# Fitting a nanobody to a DUF4313 protein

How does a binder cover a surface where oily and aromatic side chains lie among charged ones? Nonpolar groups gain from being buried, while charges resist losing their water unless they find a partner. This is the problem posed by a site of strands and loops on a DUF4313 domain-containing protein from Ruminococcus gnavus.

Target sequence: MTNRRILDYNWEYGTEKIMIHVGKYESGGLYIGMLCEIDGNLEFFSDLTKNIPGYELAYNEAYITYDFRKSNLAFIERYKLGVLKPAYARSGFCTYPMVAFDLKRLAELDPEGTKQFAQQVGIELG

Starting nanobody: EVQLVESGGGVVQPGGSLRLSCVASRIDIVLYRAAWYRQTPGNQRDWLATILGISRTDYADSVKGRFTVSRDNAKNTVYLQMNSLRPEDTALYYCRDETLDYWGQGTLVTVSS

In silico complex, binder last:
């Protein structure tokens, strides 16, 4: 049984029931993705973050993927996942906004994934 | 200390079959995009196949119809079934988590005539 909370993700195709999951890129940065459930199985729905090499980030900072960027930022704001920063990354033809995520809030939504991330980067979730 | 460990490489005759395995540790690989690549000396790694979710798959034209990517959730394992092997399939084969960018060490496949 997963301890992930089910959330509403609104985008141009309607509303989807999703769960966030927290991971760590090989490069060390924070990964956040979204899963859905199809026929009792967890399925990849979409990435929320994007790994862009060449930028230094704090442990809780990540760039937001270009695909469905408006929907992703609205989702982040709605569920109070973090704060949009006045920093951007550029890769190819796209620019990617940065969000400083609230790891305690992430732990409410994906307790196990966030705990593993915190352990891997050496921080305490107080 | 996420690890992806490939196995199942070896020497086979042309027209033969081989099944590669990629066992993941400290990551639930089935929640991410997993892929297979191969590399010959002096060349870049070439993408072969991707599996996303339970059964969403995509293949490079060079292997379509001959190679099949699959997974076993209970074993945290991704597979590459290779059929109708040719000498030009000789390479070092890598498993990759395309979402988080973890790579395995590779397993060598040699197709000798």
């Amino acid at each position: 049984m997963t301890n992930r909370r089910i959330l509403d993700y609104n985008w141009e195709y309607g509303t989807e029931k999703i769960m966030i999951h927290v991971g760590k890129y090989e490069s060390g940065g924070l990964y956040i993705g979204m899963l859905c459930e199809i026929d009792g199985n967890l399925e990849f729905f979409s990435d929320l973050t994007k790994n862009i090499p060449g930028y230094e980030l704090a442990y809780n900072e990540a760039y937001i993927t270009y695909d469905f960027r408006k929907s992703n930022l609205a989702f982040i704001e709605r569920y109070k996942l973090g704060v949009l920063k006045p920093a951007y990354a550029r890769s190819g033809f796209c620019t990617y906004p940065m969000v400083a995520f609230d790891l305690k809030r992430l732990a409410e939504l994906d307790p196990e994934g966030t705990k593993q991330f915190a352990q891997q980067v050496g921080i305490e979730l107080g | 200390e996420v690890q992806l460990v490939e196995s199942g490489g070896g020497v086979v005759q042309p027209g033969g079959s081989l099944r590669l395995s990629c066992v993941a540790s400290r990551i639930d690989i089935v929640l991410y995009r997993a892929a297979w690549y191969r590399q010959t000396p002096g060349n870049q790694r070439d993408w072969l196949a991707t599996i996303l979710g339970i059964s969403r798959t995509d293949y490079a034209d060079s292997v379509k119809g001959r190679f099949t990517v699959s997974r076993d959730n209970a074993k945290n394992t991704v597979y590459l079934q290779m059929n109708s092997l040719r000498p030009e399939d000789t390479a070092l084969y890598y498993c990759r988590d395309e979402t988080l960018d973890y790579w395995g060490q590779g397993t060598l496949v040699t197709v000798s005539s």

Numbering runs sequentially along each chain, without an antibody scheme. All structures and outcomes here are computed, and none is a measurement of affinity.

At the start, the binder's CDR1 loop meets target H21, Y31, L35, L42 and D47. CDR2 meets target N41, E43 and F44, and CDR3 meets target K24, Y25, E26 and Y31. Every edit is in the binder, and each design is built on and compared with the running best.

## CDR2 and the end of CDR3

Does S55R hurt the binder's binding? No, it is predicted to help. S55 in CDR2 has no lasting contact, whereas arginine forms a salt bridge with D39 in a target loop. Its length and positive charge probably let it reach an acid that serine cannot use. Binder R71, in the framework, also pairs with target E43, and binder R33 settles against target F44, although binder I54 leaves target N41. This design becomes the running best.

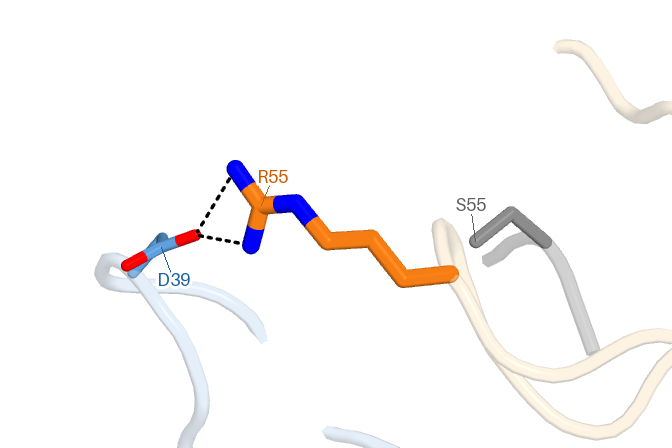
S55R beside target D39, with the old side chain gray, the new one orange and target residues blue. The close-ups each come from a single predicted structure, whose polar contacts are dashed; the text counts only contacts that most of the models share.

Does Y102I weaken or strengthen the grip on the target? It greatly weakens the predicted grip. This CDR3 tyrosine lies against target Y25 and E26 and hydrogen bonds to the backbone of target K24. Isoleucine keeps only the E26 contact, and binder R56 loses its salt bridge with target E43. The site seems to need the ring's reach and polar tip, which a short, branched side chain lacks. The edit is dropped.

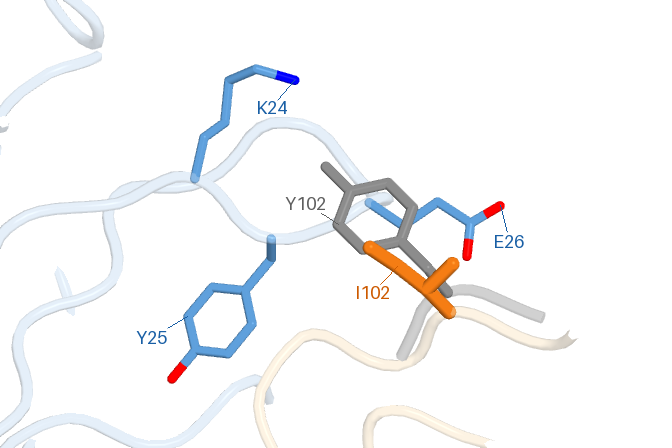
Y102I with target K24, Y25 and E26.

## CDR1 and its neighbors

Before Y32H/I54V/Y102R goes on an order sheet, does it hurt binding? Yes, predicted binding suffers badly, and the model cannot place the binder reliably. In the running best, CDR1's Y32 touches target H21 and Y31, and the I54 backbone hydrogen bonds to target E43. Losing binder Y102 is a suspect, given the previous design, but these edits cannot be separated.

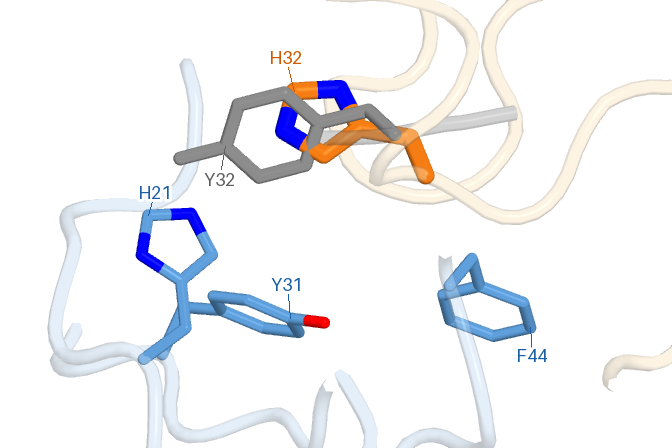
Y32H with target H21, Y31 and F44.

Is the Y32F/R33A/Y102F variant a weaker or stronger partner? Much weaker, the prediction suggests. Binder F32 loses its hold on the target, and A33 gives up both the contact with target F44 and the salt bridge with target D47. Binder F102 still rests on target Y25 and E26 but has no hydroxyl for the K24 backbone. New polar contacts elsewhere do not make up for the combined losses.

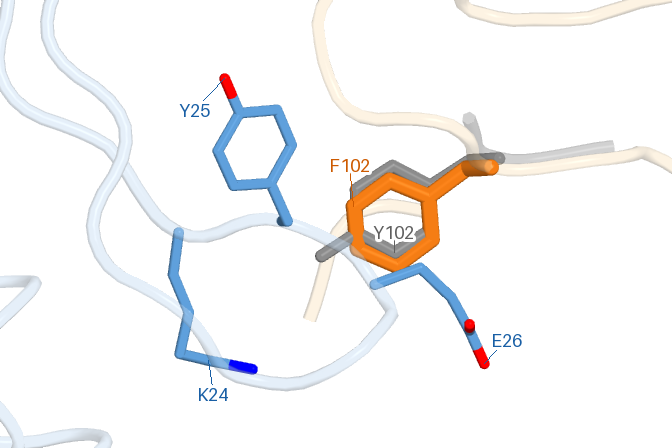
Y102F with target K24, Y25 and E26.

Does V30I/R33K/T99I hurt binding? Yes, it is predicted to. In CDR1, I30 loses valine's glancing touch on target L42, and K33 stays on target F44 without bridging to D47. In CDR3, I99 adds target F44 to threonine's contact with target Y31. However, binder L31 leaves target L35 and L42, and binder Y32 trades target Y31 for L35. The extra nonpolar bulk may unsettle CDR1.

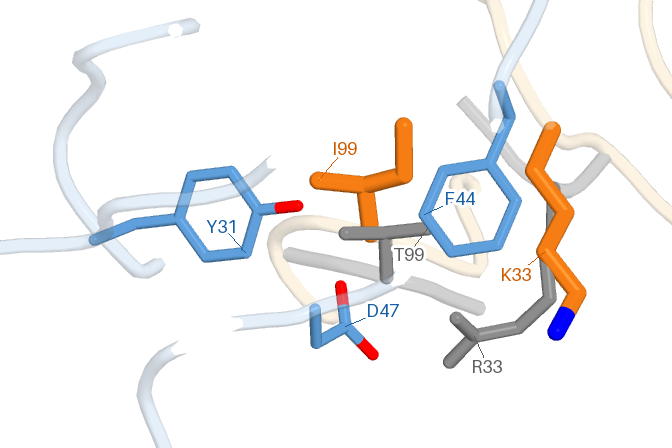
T99I and R33K with target Y31, F44 and D47.

Does L31Y/R33K loosen or tighten the grip? Neither, the modelled grip is essentially unchanged. Tyrosine at binder position 31 covers target H21, L35 and L42 as leucine does. This time K33 keeps both the F44 contact and the D47 salt bridge, so lysine can apparently stand in for arginine in some settings. The running best still carries only S55R.

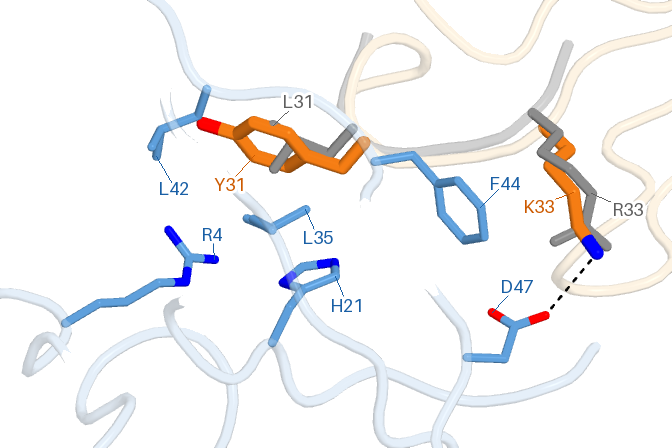
L31Y and R33K with target R4, H21, L35, L42, F44 and D47.

Would ordering R56G/Y102N mean giving up some binding? Yes, binding is expected to suffer. Glycine removes CDR2's R56 side chain, along with its salt bridge to target E43 and its hydrogen bond to the F44 backbone. Binder N102 only grazes target E26, suggesting that polarity alone cannot replace the tyrosine. Either edit could account for the decline.

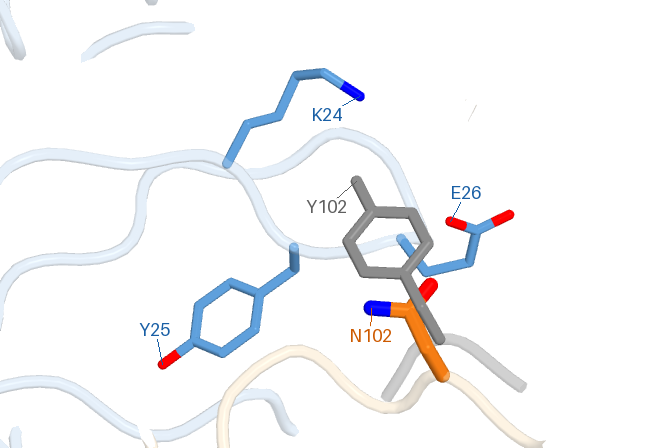
Y102N with target K24, Y25 and E26.

## Around binder position 100

Is V30L/I54S/L100W a weaker or stronger partner? Far weaker, it appears, with no dependable complex predicted. CDR3's L100 normally nestles against target Y25 and Y31 while its backbone pairs with that of target E26. Tryptophan may be too large there, though the bulkier residue 30 and smaller, polar residue 54 could also contribute.

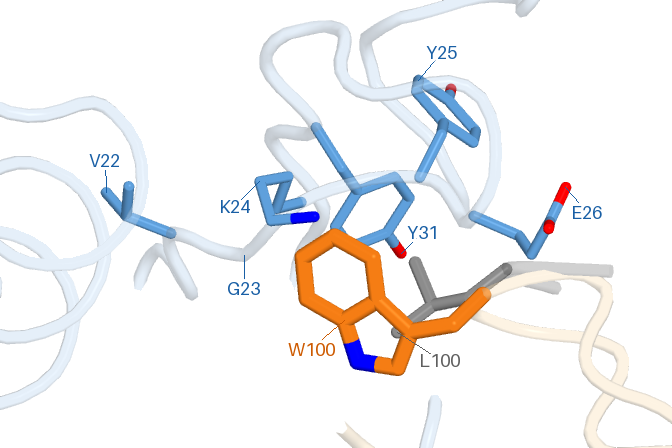
L100W laid onto the earlier design's pose, with target K24, Y25, E26 and Y31.

Does L31K/L100E hurt binding? Yes, severely in the prediction, which again finds no convincing arrangement. Both edits put a charge where leucine meets largely nonpolar surfaces: target L35 and L42 for binder position 31, and target Y25 and Y31 for position 100. The cost of stripping water from those charges is a plausible cause.

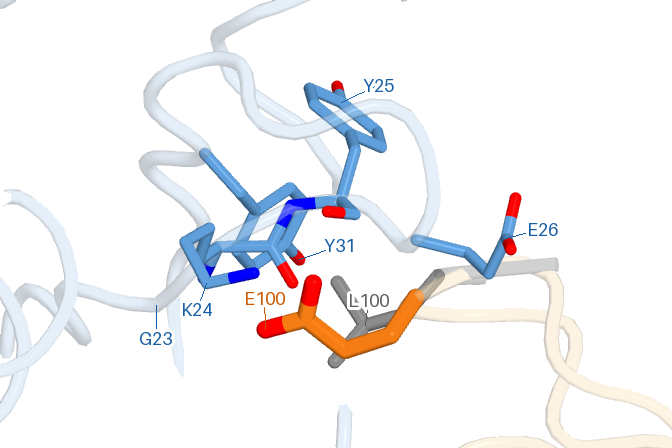
L31K/L100E is represented by L100E laid onto the earlier design's pose, with target K24, Y25, E26 and Y31.

And does L100K alone weaken or strengthen the grip? It sharply weakens the computed grip. Lysine hydrogen bonds to the backbone of target K24 but loses both target tyrosines and the backbone pairing with E26. The whole binder shifts, and CDR2 exchanges contacts at target E43 and F44 for others. This lone edit suggests that leucine's nonpolar fit helps hold the entire interface in position.

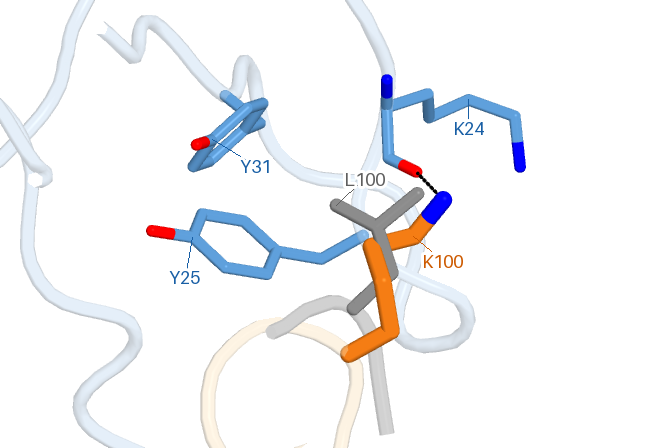
L100K with target K24, Y25 and Y31.

## CDR3 and the loops beside it

Before L31Y/D101E is ordered, does it hurt binding? No, it is actually predicted to help. Binder Y31 retains leucine's contacts with target H21, L35 and L42. In CDR3, D101 only brushes target E26, while the longer E101 rests against N51 in a target loop and hydrogen bonds to it. Because L31Y was neutral alongside R33K, glutamate's reach is an attractive explanation, but neither edit is tested alone. Both join the running best.

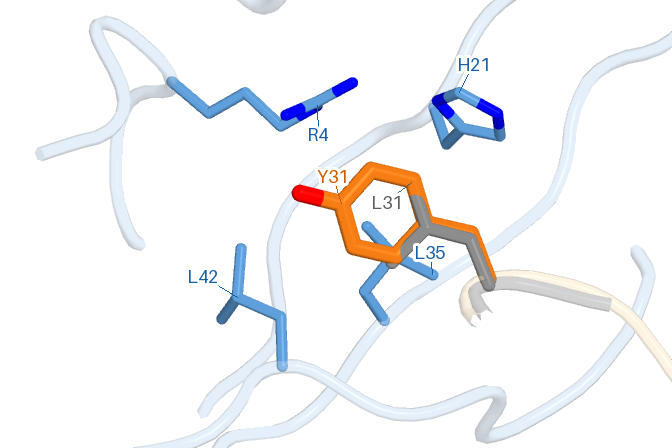
L31Y with target R4, H21, L35 and L42.

Is R56M/T99Y/E101S a weaker or stronger partner? Much weaker by prediction, and its placement is uncertain. Methionine cannot reproduce binder R56's salt bridge with target E43, and S101 may be too short for target N51. Tyrosine also puts a large ring where binder T99 meets target Y31. Any of these could matter.

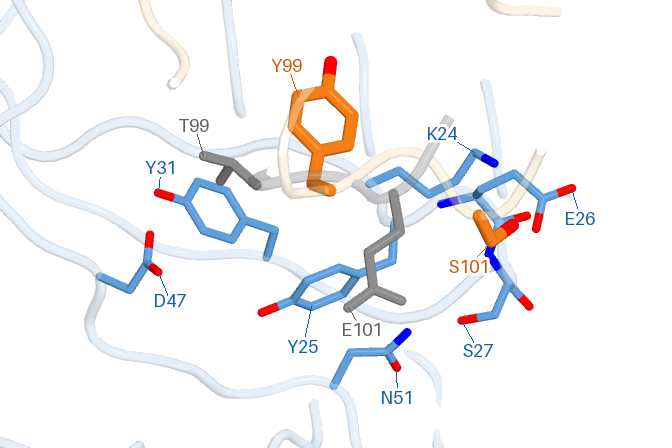
T99Y and E101S laid onto the earlier design's pose, with target Y25, E26, Y31, D47 and N51.

Does G53R/T99W hurt binding? Yes, predicted binding falls steeply, and no trustworthy complex emerges. CDR2's G53 just skims target E43, so arginine might seem a natural partner for that acid. Yet both edits add considerable bulk close to the target, and crowding at either position could outweigh a charge match.

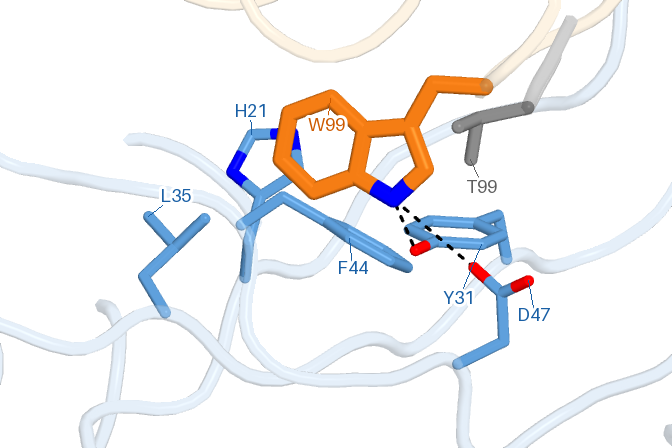
T99W with target H21, Y31, L35, F44 and D47.

Does R56I/L100I weaken or strengthen the grip? It is expected to weaken it greatly. Binder I56 loses arginine's bonds to target E43 and F44. Binder I100 keeps leucine's contacts and adds target K24, but nearby binder Y102 loses its hydrogen bond to that residue's backbone. Branching close to the backbone may disturb CDR3, though its effect cannot be separated from the loss of R56.

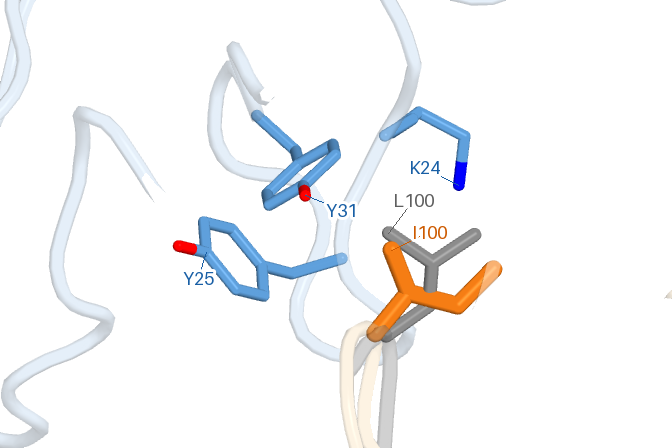
L100I with target K24, Y25 and Y31.

Would an order for Y31L/T99R/Y102R cost any binding? Yes, a great deal in the model, which cannot settle on a binding arrangement. Y31L merely restores the starting leucine. The arginines are likelier culprits, since they bring long, charged side chains to positions that lie against target Y31 and Y25, and one removes binder Y102.

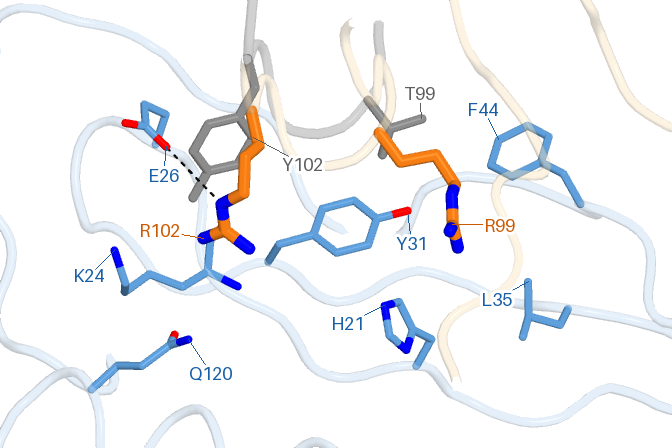
T99R and Y102R with target K24, E26, Y31 and F44.

Is L52W/L100I/Y102M a weaker or stronger partner? Far weaker, according to the prediction. In CDR2, W52 touches target F44 as leucine does, but binder R56 loses its polar bonds. Binder I100 keeps its backbone pairing while trading both target tyrosines for K24, and M102 touches only target E26. Nonpolar character alone seems insufficient in CDR3, where shape probably matters too.

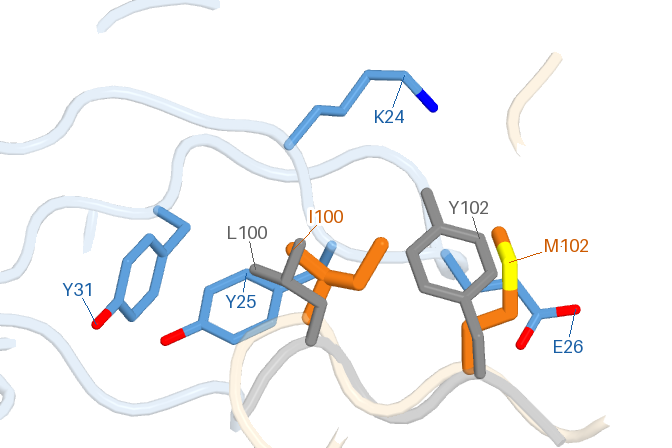
L100I and Y102M with target K24, Y25, E26 and Y31.

## Around target F44

Does V30S/G53N/T99D hurt binding? No, it improves predicted binding. Where valine only skims the target, binder S30 hydrogen bonds to the L42 backbone and pairs its own backbone with that of F44. Binder N53 lies against target I38 and E43, and binder I54 and R55 also reach I38. Binder D99 touches target Y31, F44 and D47, although bringing acid close to acid is normally unfavorable.

Binder R56 loses its bonds and L52 eases off target F44, so the new fit apparently compensates for several drawbacks. No single edit can take the credit, and all three enter the running best.

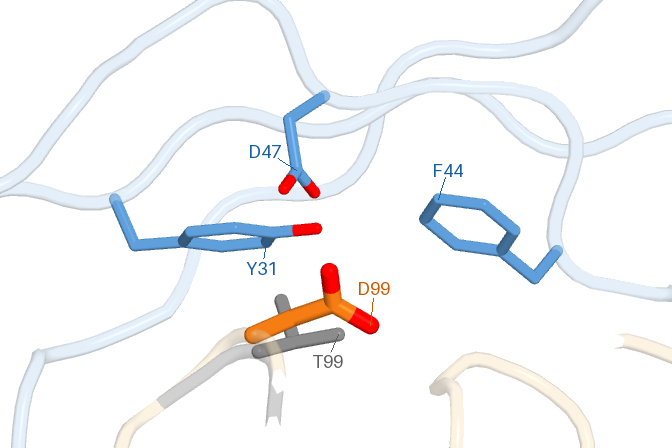
T99D with target Y31, F44 and D47.

Does Y32H/L52I/E98D weaken or strengthen the grip? Neither, the predicted grip is about the same. Binder H32 stays against target H21 and hydrogen bonds to it, but loses target Y31. Binder I52 regains firmer contact with target F44, and CDR3 position 98 has no persistent contact with either acid. Histidine is thus tolerated at position 32 in this setting, but the edits are not kept.

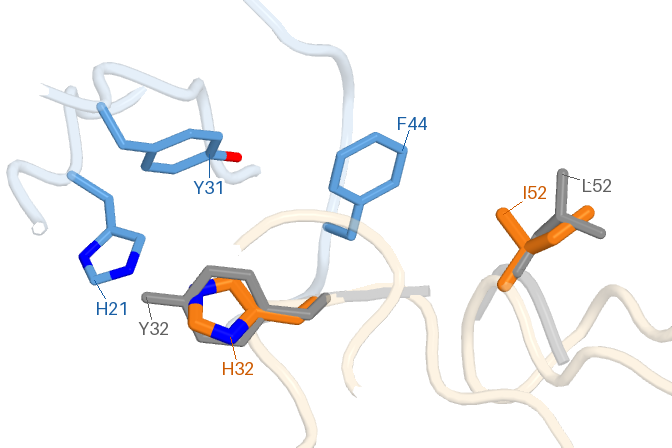
Y32H and L52I with target H21, Y31 and F44.

## What the target asks of a binder

The best design overall carries V30S/L31Y/G53N/S55R/T99D/D101E. It is predicted to bind far better than the start, and its interface is modelled with confidence.

Final nanobody: EVQLVESGGGVVQPGGSLRLSCVASRIDISYYRAAWYRQTPGNQRDWLATILNIRRTDYADSVKGRFTVSRDNAKNTVYLQMNSLRPEDTALYYCRDEDLEYWGQGTLVTVSS

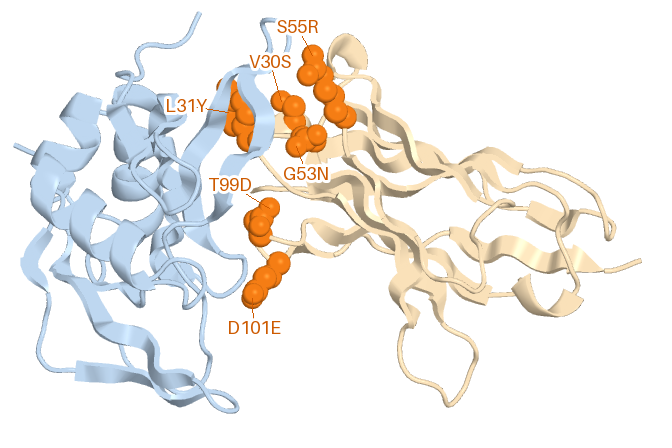
The final complex, with the target pale blue, the binder pale orange and side chains that differ from the start as orange spheres.

The predictions most clearly favor three binder residues, each tested by a lone edit. L100 offers a nonpolar fit against target Y31 and backbone pairing with E26. Y102 provides a ring for target Y25 and E26 and a hydroxyl for the K24 backbone. R55 supplies a long, positive side chain for target D39.

Evidence elsewhere comes from combined edits. In CDR1, the predictions favor a small hydrogen bonding residue at 30, leucine or tyrosine at 31, a polar ring at 32 and a positive residue at 33 for target D47. In the final model, binder Y31 also hydrogen bonds to target R4. Binder N53 and I54 cover target I38 and E43, framework R71 pairs with E43, and binder E101 reaches target N51.

The predictions argue against replacing Y102, putting a charge at 100 and, less certainly, adding very large side chains at 53, 99 or 100. Replacing R56 also merits caution: every such design fares worse, even though its salt bridge is absent from the final model.